User: Which surface of the target does this nanobody cover? The target is the small subunit of 3-isopropylmalate dehydratase from Pyrobaculum calidifontis.

Target: MLIRGRAIVYGDKIDTDVIIPAKYLVYTDPAILGQHAMEPIDPEFPKKAKGAILVAGRAFGMGSSREQAAIALKGAGVLAVVAESFARIFYRNAINVGLPVLQAPGVRAKVREGDELEVDLTGGVVRNLTTGEAIQGKPLAGLPLEILKAGGLLQYLKNRA

Starting nanobody: QVKLQESGGGLVQPGESLTLSCAVSVRDSDGGVMGWYRQAPGKQREMVASIFPSGGTEYLDSVKGRFTVSRDNTKNTVKLQMNSLKPEDTAIYYCNALAWAGDDLYEYWGQGTQVTVSS

Structure prediction before any mutation:
């Protein structure tokens, strides 16, 4: 499963309050949540997120277990999140809502804002098409991959019947 | 390691109610979805109801308002309350669970319980 897009880069320990502030948790609509994604640190994120690959450092999605964080990123049009590591609950929430995620230690050293990336979820490879470099991350397989291919957990549950 | 065991099926008259129960022998951590599927004679198996870790639920359109799925985490059970039963609800009902172990996701099925609604 290949995903291509331009990189938007953030640092370590981006928590769920940064991804989607608590005041927006009254909403469930992905489009509304997406308009406010990353608002505390990047008010321009909704304007550039569509078709983008979010690249972050360690512990992306730490903090509360709010599923709205993954919904907001997907609703903003983020195609995938590649991070040095993820908080476990965010990782699972992202797969459940059909937001591709890839753990790739070393990715922050090899990606700059605006680089064109190709992410191979099955191979676990992040290719920086701008620089020609590649980073080996952790491949996705099994049910997590099938859920992402279906577009999320609910669609997966309905299709496999 | 994980075992699902259904109970509560049987033969009933139209308009009556049944409660299906599914006992899970080992409760998984973090975020397992559980639910019910059914397969009527000569038909494909279909999702009837699912309950997500958040407490959110999803239903097959033809059972909305009549069926309610619920989870009791203290007893490691999922239940399906089936009200206003119709002959078209006749099927084998299967309990299903998805459960995380680390980064891996596993699927479990029960053996099924027969529900028959007489005409």
């Amino acid at each position: 499963m290949l995903i291509r897009g331009r990189a938007i880069v953030y640092g370590d320990k981006i928590d769920t309050d940064v991804i989607i502030p608590a005041k927006y948790l009254v909403y469930t609509d992905p489009a509304i949540l997406g308009q406010h994604a990353m608002e505390p640190i990047d008010p321009e994120f909704p304007k550039k997120a569509k078709g983008a690959i979010l690249v972050a450092g360690r512990a992306f999605g730490m903090g509360s277990s709010r599923e709205q964080a993954a919904i907001a990123l997907k609703g903003a049009g983020v195609l995938a999140v590649v991070a040095e590591s993820f908080a476990r609950i965010f990782y699972r929430n992202a797969i459940n809502v059909g937001l591709p995620v890839l753990q790739a230690p070393g990715v922050r050293a090899k990606v700059r804002e605006g680089d064109e990336l190709e992410v191979d979820l099955t191979g676990g490879v992040v290719r920086n098409l701008t620089t020609g470099e590649a980073i080996q991350g952790k491949p996705l397989a099994g049910l997590p991959l099938e859920i992402l291919k279906a577009g999320g957990l609910l669609q997966y549950l309905k299709n496999r019947a | 390691q994980v075992k699902l065991q259904e109970s509560g099926g049987g033969l009933v008259q139209p308009g009556e109610s049944l409660t299906l129960s599914c006992a899970v022998s080992v409760r998984d951590s973090d975020g397992g979805v559980m639910g019910w599927y059914r397969q009527a004679p000569g038909k494909q198996r279909e999702m009837v109801a699912s309950i997500f870790p958040s407490g959110g639920t999803e239903y097959l359109d033809s059972v909305k308002g009549r069926f309610t799925v619920s989870r009791d985490n203290t007893k490691n059970t999922v239940k399906l309350q089936m009200n206003s039963l119709k002959p078209e609800d006749t099927a084998i009902y299967y309990c299903n669970a998805l459960a995380w172990a680390g980064d891996d996701l596993y699927e479990y099925w029960g053996q099924g319980t027969q529900v028959t609604v007489s005409s």

Advisor: It covers a mostly helical surface, where the target's nonpolar Ile95, Leu143, Pro144, Leu153, Leu154 and Leu157 lie alongside its positively charged Arg92, Lys138, Lys158 and Arg160. All structures and binding outcomes here are computed, not measured. Numbering is sequential along each chain, not by an antibody scheme, and residues are the binder's unless assigned to the target.

User: Is D30T+L98K beneficial, detrimental or neutral?

Advisor: Strongly detrimental, by prediction. In CDR1, Thr30 loses Asp30's salt bridge to target Arg92. In CDR3, Leu98 only grazes the target, while Lys98 brings positive charge near target Arg160. Framework Tyr37 also loses its hydrogen bonds. Repulsion may contribute, though neither replacement is isolated.

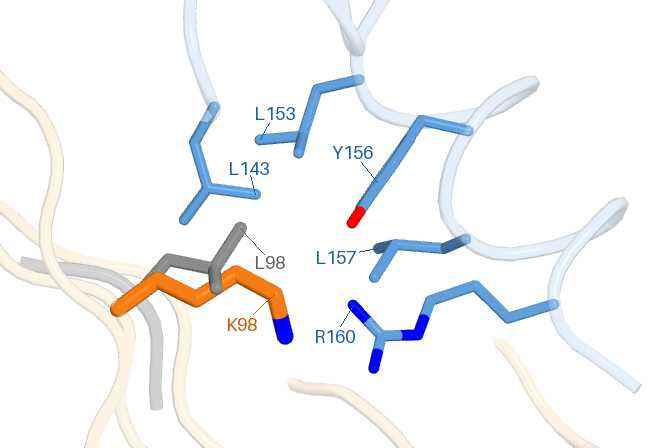
L98K near target Leu153, Leu157 and Arg160, with the old side chain gray, the new one orange and target residues blue. Dashes in these pictures mark polar contacts in a single prediction; the text goes by what most predictions agree on, which may be fewer bonds.

User: Is S29K+E58Q+W100R a downgrade from the working design?

Advisor: Yes, a large predicted downgrade. Originally, Ser29 has no stable contact, CDR2's Glu58 rests against target Leu154, and CDR3's Trp100 lies against target Arg92, Ile95 and Pro144. The variant cannot be placed reliably, so its contacts are unknown, but added positive charge plausibly suits this basic surface poorly.

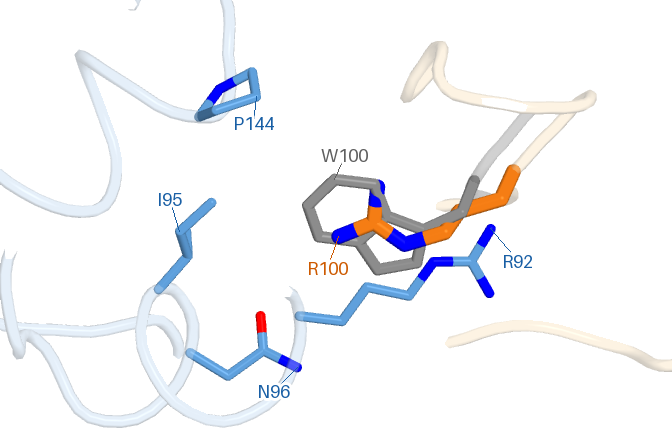
W100R with target Arg92, Ile95 and Pro144.

User: Might S54T+L105K bind more poorly?

Advisor: Yes, much poorer binding is expected. In CDR2, Thr54 turns a glancing contact with target Glu67 into a hydrogen bond. In CDR3, Leu105 touches target Leu143 and Pro144, but Lys105 keeps only the former, and Asp103 loses its salt bridge to target Lys138. A charge probably fits that nonpolar patch badly.

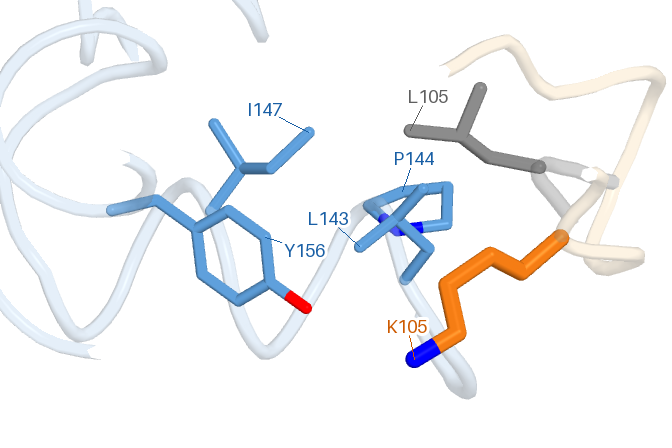
L105K with target Leu143 and Pro144.

User: Does F52L+W100I improve or worsen binding?

Advisor: It greatly worsens predicted binding, and the binder shifts. CDR2 position 52 moves from target Leu153 and Leu157 to Leu154. Ile100 meets target Leu153 instead of tryptophan's partners, and Gly102's backbone loses its hydrogen bond to target Arg92. The broad tryptophan ring may help seat CDR3.

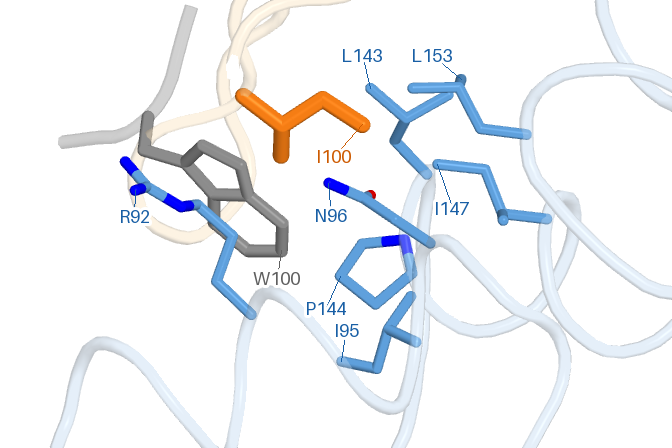
W100I with target Arg92, Ile95, Pro144 and Leu153.

User: Does D103E+E107M sacrifice binding strength?

Advisor: No, predicted strength is preserved, though the variant is not kept. In CDR3, Glu103 retains the salt bridge to target Lys138 and also reaches target Tyr91. Met107 gives up the bridge to target Arg160, while Glu58 gains one to target Lys158, so gains may offset losses.

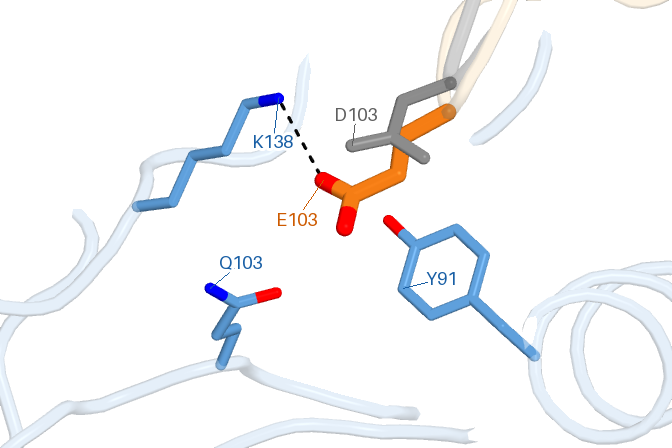
D103E with target Tyr91 and Lys138.

User: Could W100R+L105I give a tighter hold?

Advisor: No, a looser hold is predicted. Ile105 keeps leucine's contacts. Arg100 hydrogen-bonds to target Asn96, but leaves target Ile95 and Pro144 and sits beside the like-charged target Arg92. Lost packing and repulsion are plausible costs.

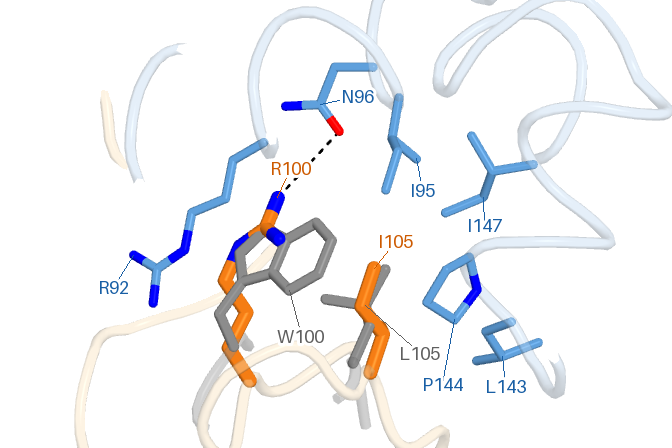
W100R+L105I with target Arg92, Asn96, Leu143 and Pro144.

User: Which label fits D30R+S54N+E58T: beneficial, detrimental or neutral?

Advisor: Neutral in the predictions, so the working design stands. Arg30 drops the salt bridge to target Arg92, Asn54 gains a hydrogen bond to target Glu67, and Thr58 still touches target Leu154. Asp30's bridge therefore seems dispensable.

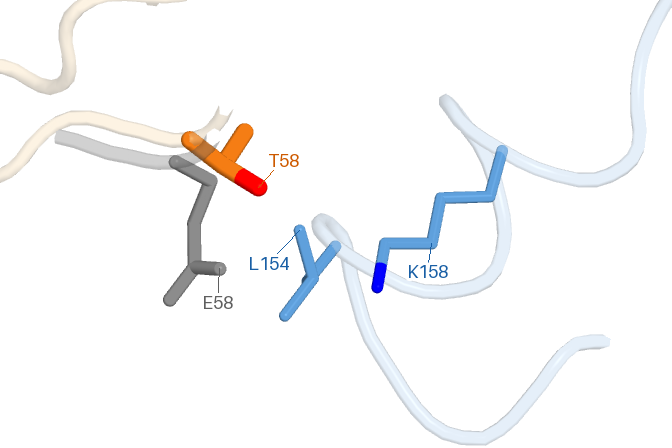
E58T with target Leu154 and Lys158.

User: Should N96I+L105F count as a downgrade?

Advisor: Yes, a severe one, as modelled. Phe105 extends leucine's contacts to target Ile147 and Leu153. However, replacing the binder's Asn96 in CDR3 removes its hydrogen bond to target Arg160, and Tyr37's bond to that arginine goes too. Extra packing may not repay those polar losses.

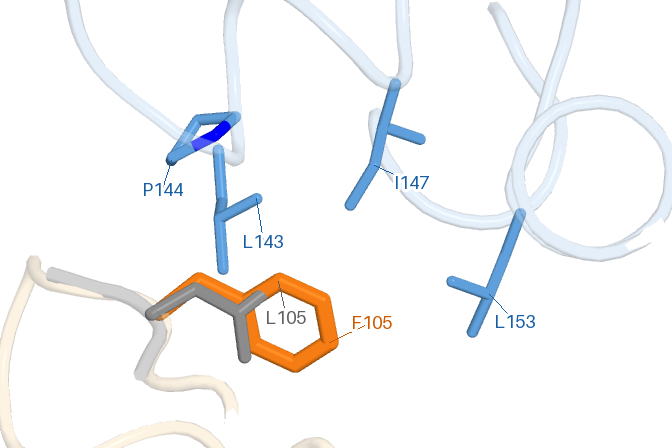
L105F with target Leu143, Pro144, Ile147 and Leu153.

User: Would G31P+S54G be expected to bind more poorly?

Advisor: No, it is expected to bind better and becomes the working design. Position 31 in CDR1 has no lasting contact before or after, and Gly54 gives up serine's faint touch on target Glu67. The contacts do not explain the gain; altered loop shape might.

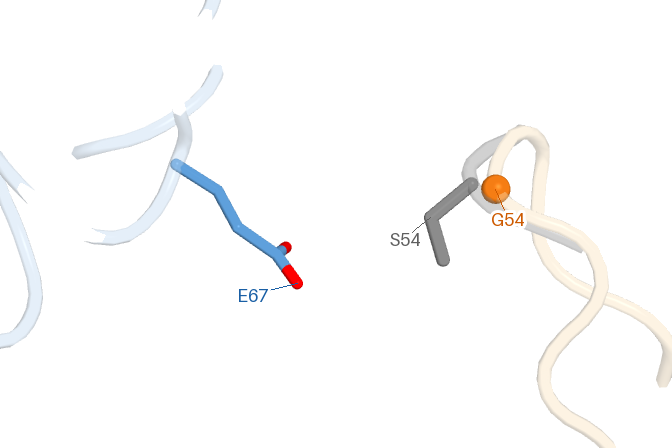
S54G with target Glu67.

User: Can you tell me whether G32E+F52L improves or worsens binding?

Advisor: It improves predicted binding, and both replacements carry forward. In CDR1, Glu32 hydrogen-bonds to target Asn96, where glycine has no stable contact. Leu52 releases target Leu154 but keeps Leu153 and Leu157. Framework Met47 gains a backbone hydrogen bond with target Arg160 as the binder's Asn96 loses its bond there. Leu52 is evidently tolerated here, which suggests Ile100 as the problem in F52L+W100I.

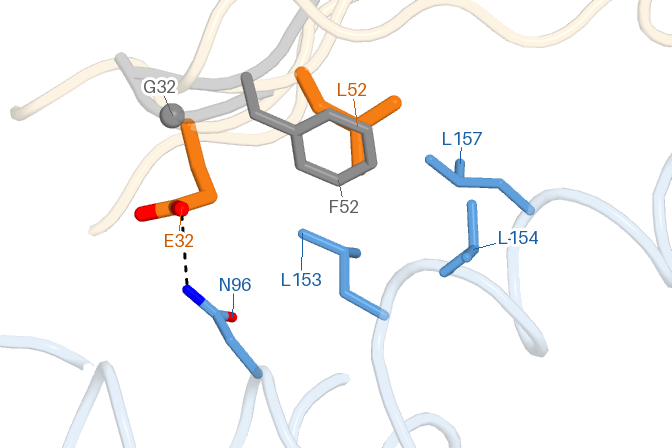
G32E+F52L with target Asn96, Leu153, Leu154 and Leu157.

User: Is strength sacrificed with V33F+D103I?

Advisor: Yes, a great deal of predicted strength. CDR1's Val33 touches target Leu153 and Leu157, whereas Phe33 keeps only the latter. Ile103 still meets target Lys138 but cannot form a salt bridge, and Met47 loses its new contacts. Added bulk and lost charge could each matter.

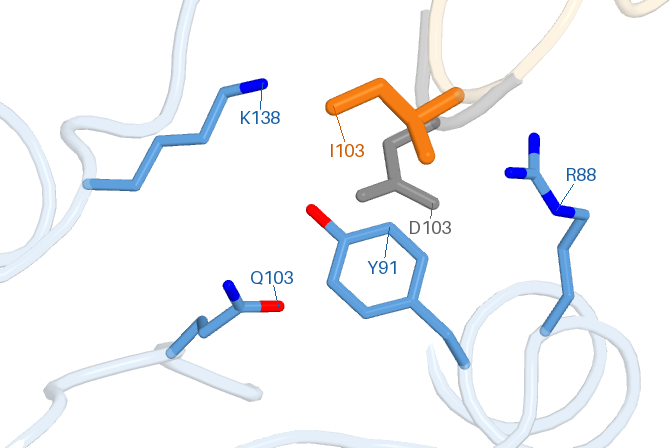
D103I with target Tyr91 and Lys138.

User: Could L98Y+E107K tighten the hold?

Advisor: No, the modelled hold is looser, and the binder sits differently. Tyr98 replaces leucine's light contacts with packing against target Leu157. Lys107 loses the salt bridge to target Arg160 and merely brushes target Ala161. Reversing that charge is a likely cost.

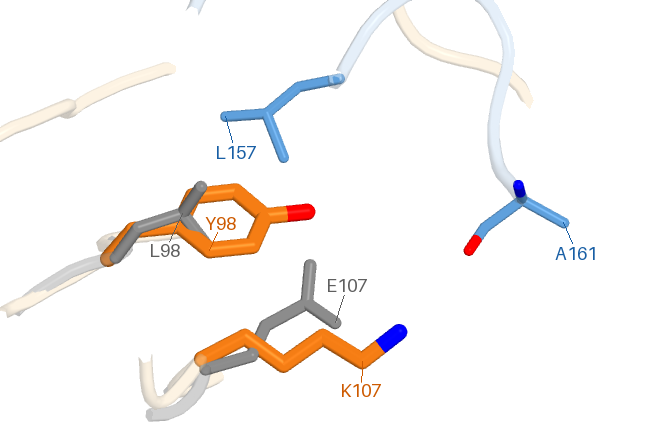
L98Y+E107K with target Leu157 and Ala161, the old binder overlaid on the new pose.

User: How would you label D30E+Y106L?

Advisor: Computationally neutral, and it is not kept. The longer Glu30 retains the salt bridge to target Arg92 and adds one to target Arg88, while CDR3's Leu106 skims target Leu143 as tyrosine does. Extra charge pairing here brings no evident benefit.

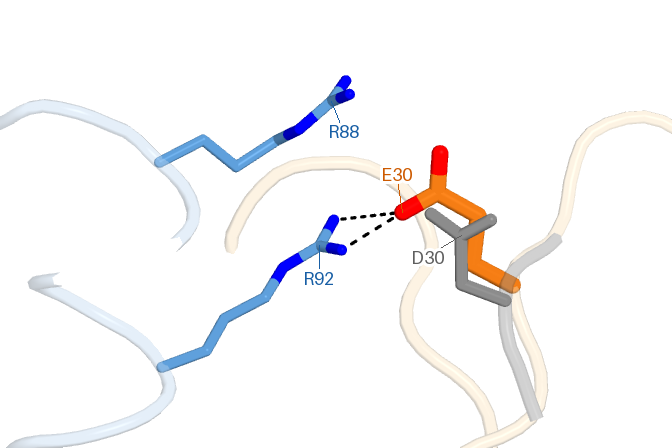
D30E with target Arg88 and Arg92.

User: Is P53L+E58V+A99I a step down from the working design?

Advisor: No, a predicted upgrade, and it becomes the working design. Val58 trades glutamate's contact with target Leu154 for Leu157, keeping target Lys158. Ser50 also meets target Leu157, while Asp30's salt bridge disappears. Leu53 loses proline's slight contact with target Leu153, and Ile99, like alanine, has no steady partner. Better nonpolar coverage by CDR2 may help, but no single replacement can be credited.

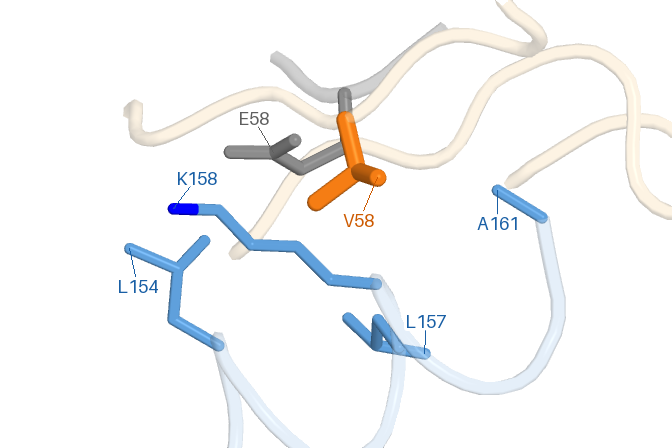
E58V with target Leu154, Leu157 and Lys158.

User: Might W100D+E107W bind less well?

Advisor: Yes, far poorer binding is expected. Asp100 forms salt bridges with target Arg88 and Arg92 but abandons target Ile95 and Pro144. Trp107 swaps the bridge to target Arg160 for contact with target Leu157. The new charge pairs apparently cannot cover the combined losses.

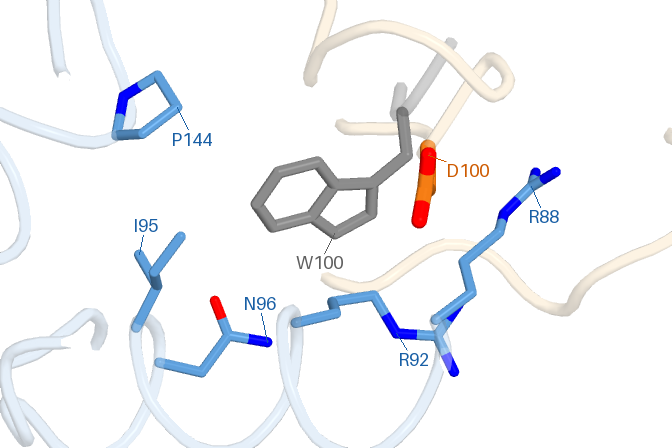
W100D with target Arg88, Arg92, Ile95 and Pro144.

User: Does S50W+L98I+L105I help or harm binding?

Advisor: It harms predicted binding greatly. Trp50 keeps serine's contact with target Leu157, Ile98 remains in only light contact, and Ile105 adds target Ile147. Meanwhile Val58 loses target Leu157 and Trp100 loses target Pro144. The bulky Trp50 may disturb the fit.

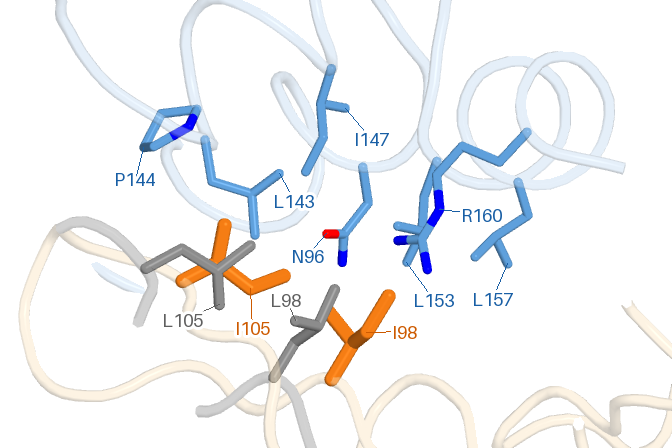
L98I+L105I with target Leu143, Ile147, Leu157 and Arg160.

User: Does D30S+T57A+L98F cost any strength?

Advisor: No, computed strength is about the same, and the working design stays. Positions 30 and 57 lack stable contacts before and after. Phe98 settles against target Leu143, Leu153, Tyr156 and Leu157, a patch leucine only skims, yet this fuller packing brings no net gain.

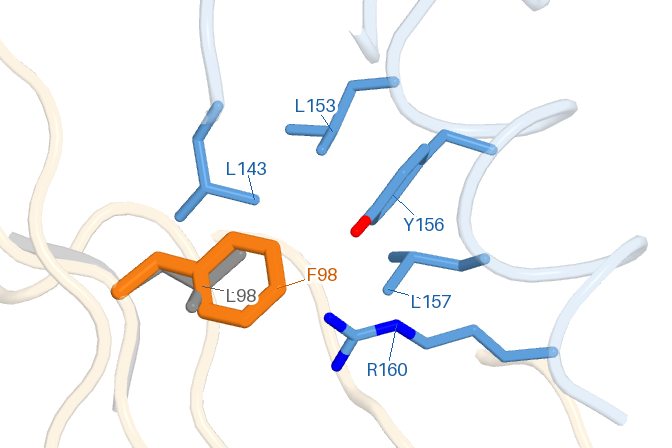
L98F with target Leu143, Leu153, Tyr156 and Leu157.

User: Which design is best overall?

Advisor: The one carrying G31P+G32E+F52L+P53L+S54G+E58V+A99I. It is predicted to bind far better than the start, with a confidently modelled interface.

Final sequence: QVKLQESGGGLVQPGESLTLSCAVSVRDSDPEVMGWYRQAPGKQREMVASILLGGGTVYLDSVKGRFTVSRDNTKNTVKLQMNSLKPEDTAIYYCNALIWAGDDLYEYWGQGTQVTVSS

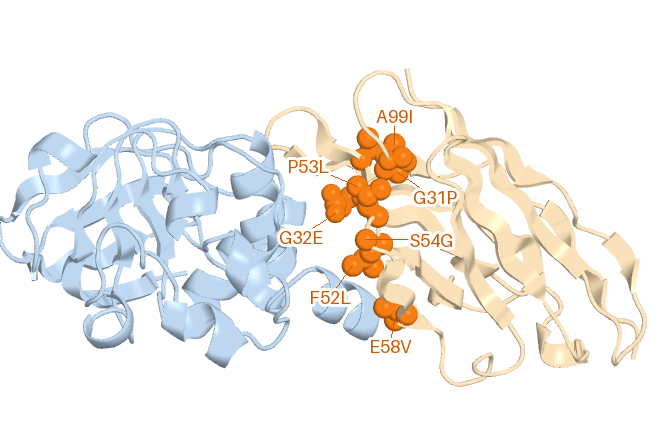
The whole final complex, with the target pale blue, the binder pale orange and side chains that differ from the start as orange spheres.

User: What does this target want from a binder?

Advisor: The predictions favor nonpolar packing supported by well-placed acidic and polar groups. In CDR3, they favor a broad aromatic Trp100 against target Arg92, Ile95 and Pro144, and an aliphatic Leu105 against target Leu143 and Pro144. Modestly sized Val33, Ser50, Leu52 and Val58 cover the helix around target Leu157.

Acidic side chains at 103 and 107 pair with target Lys138 and Arg160, although Met107 is tolerated alongside Glu103. Hydrogen bonds link Glu32 to target Asn96, Tyr37 to target Arg160, and the Gly102 backbone to target Arg92. Position 30 is permissive.

The predictions disfavor variants that replace Trp100, put lysine at 98, 105 or 107, put isoleucine at 96 or 103, or add large rings at 33 or 50. Because the replacements come in combinations, each of these preferences remains an inference.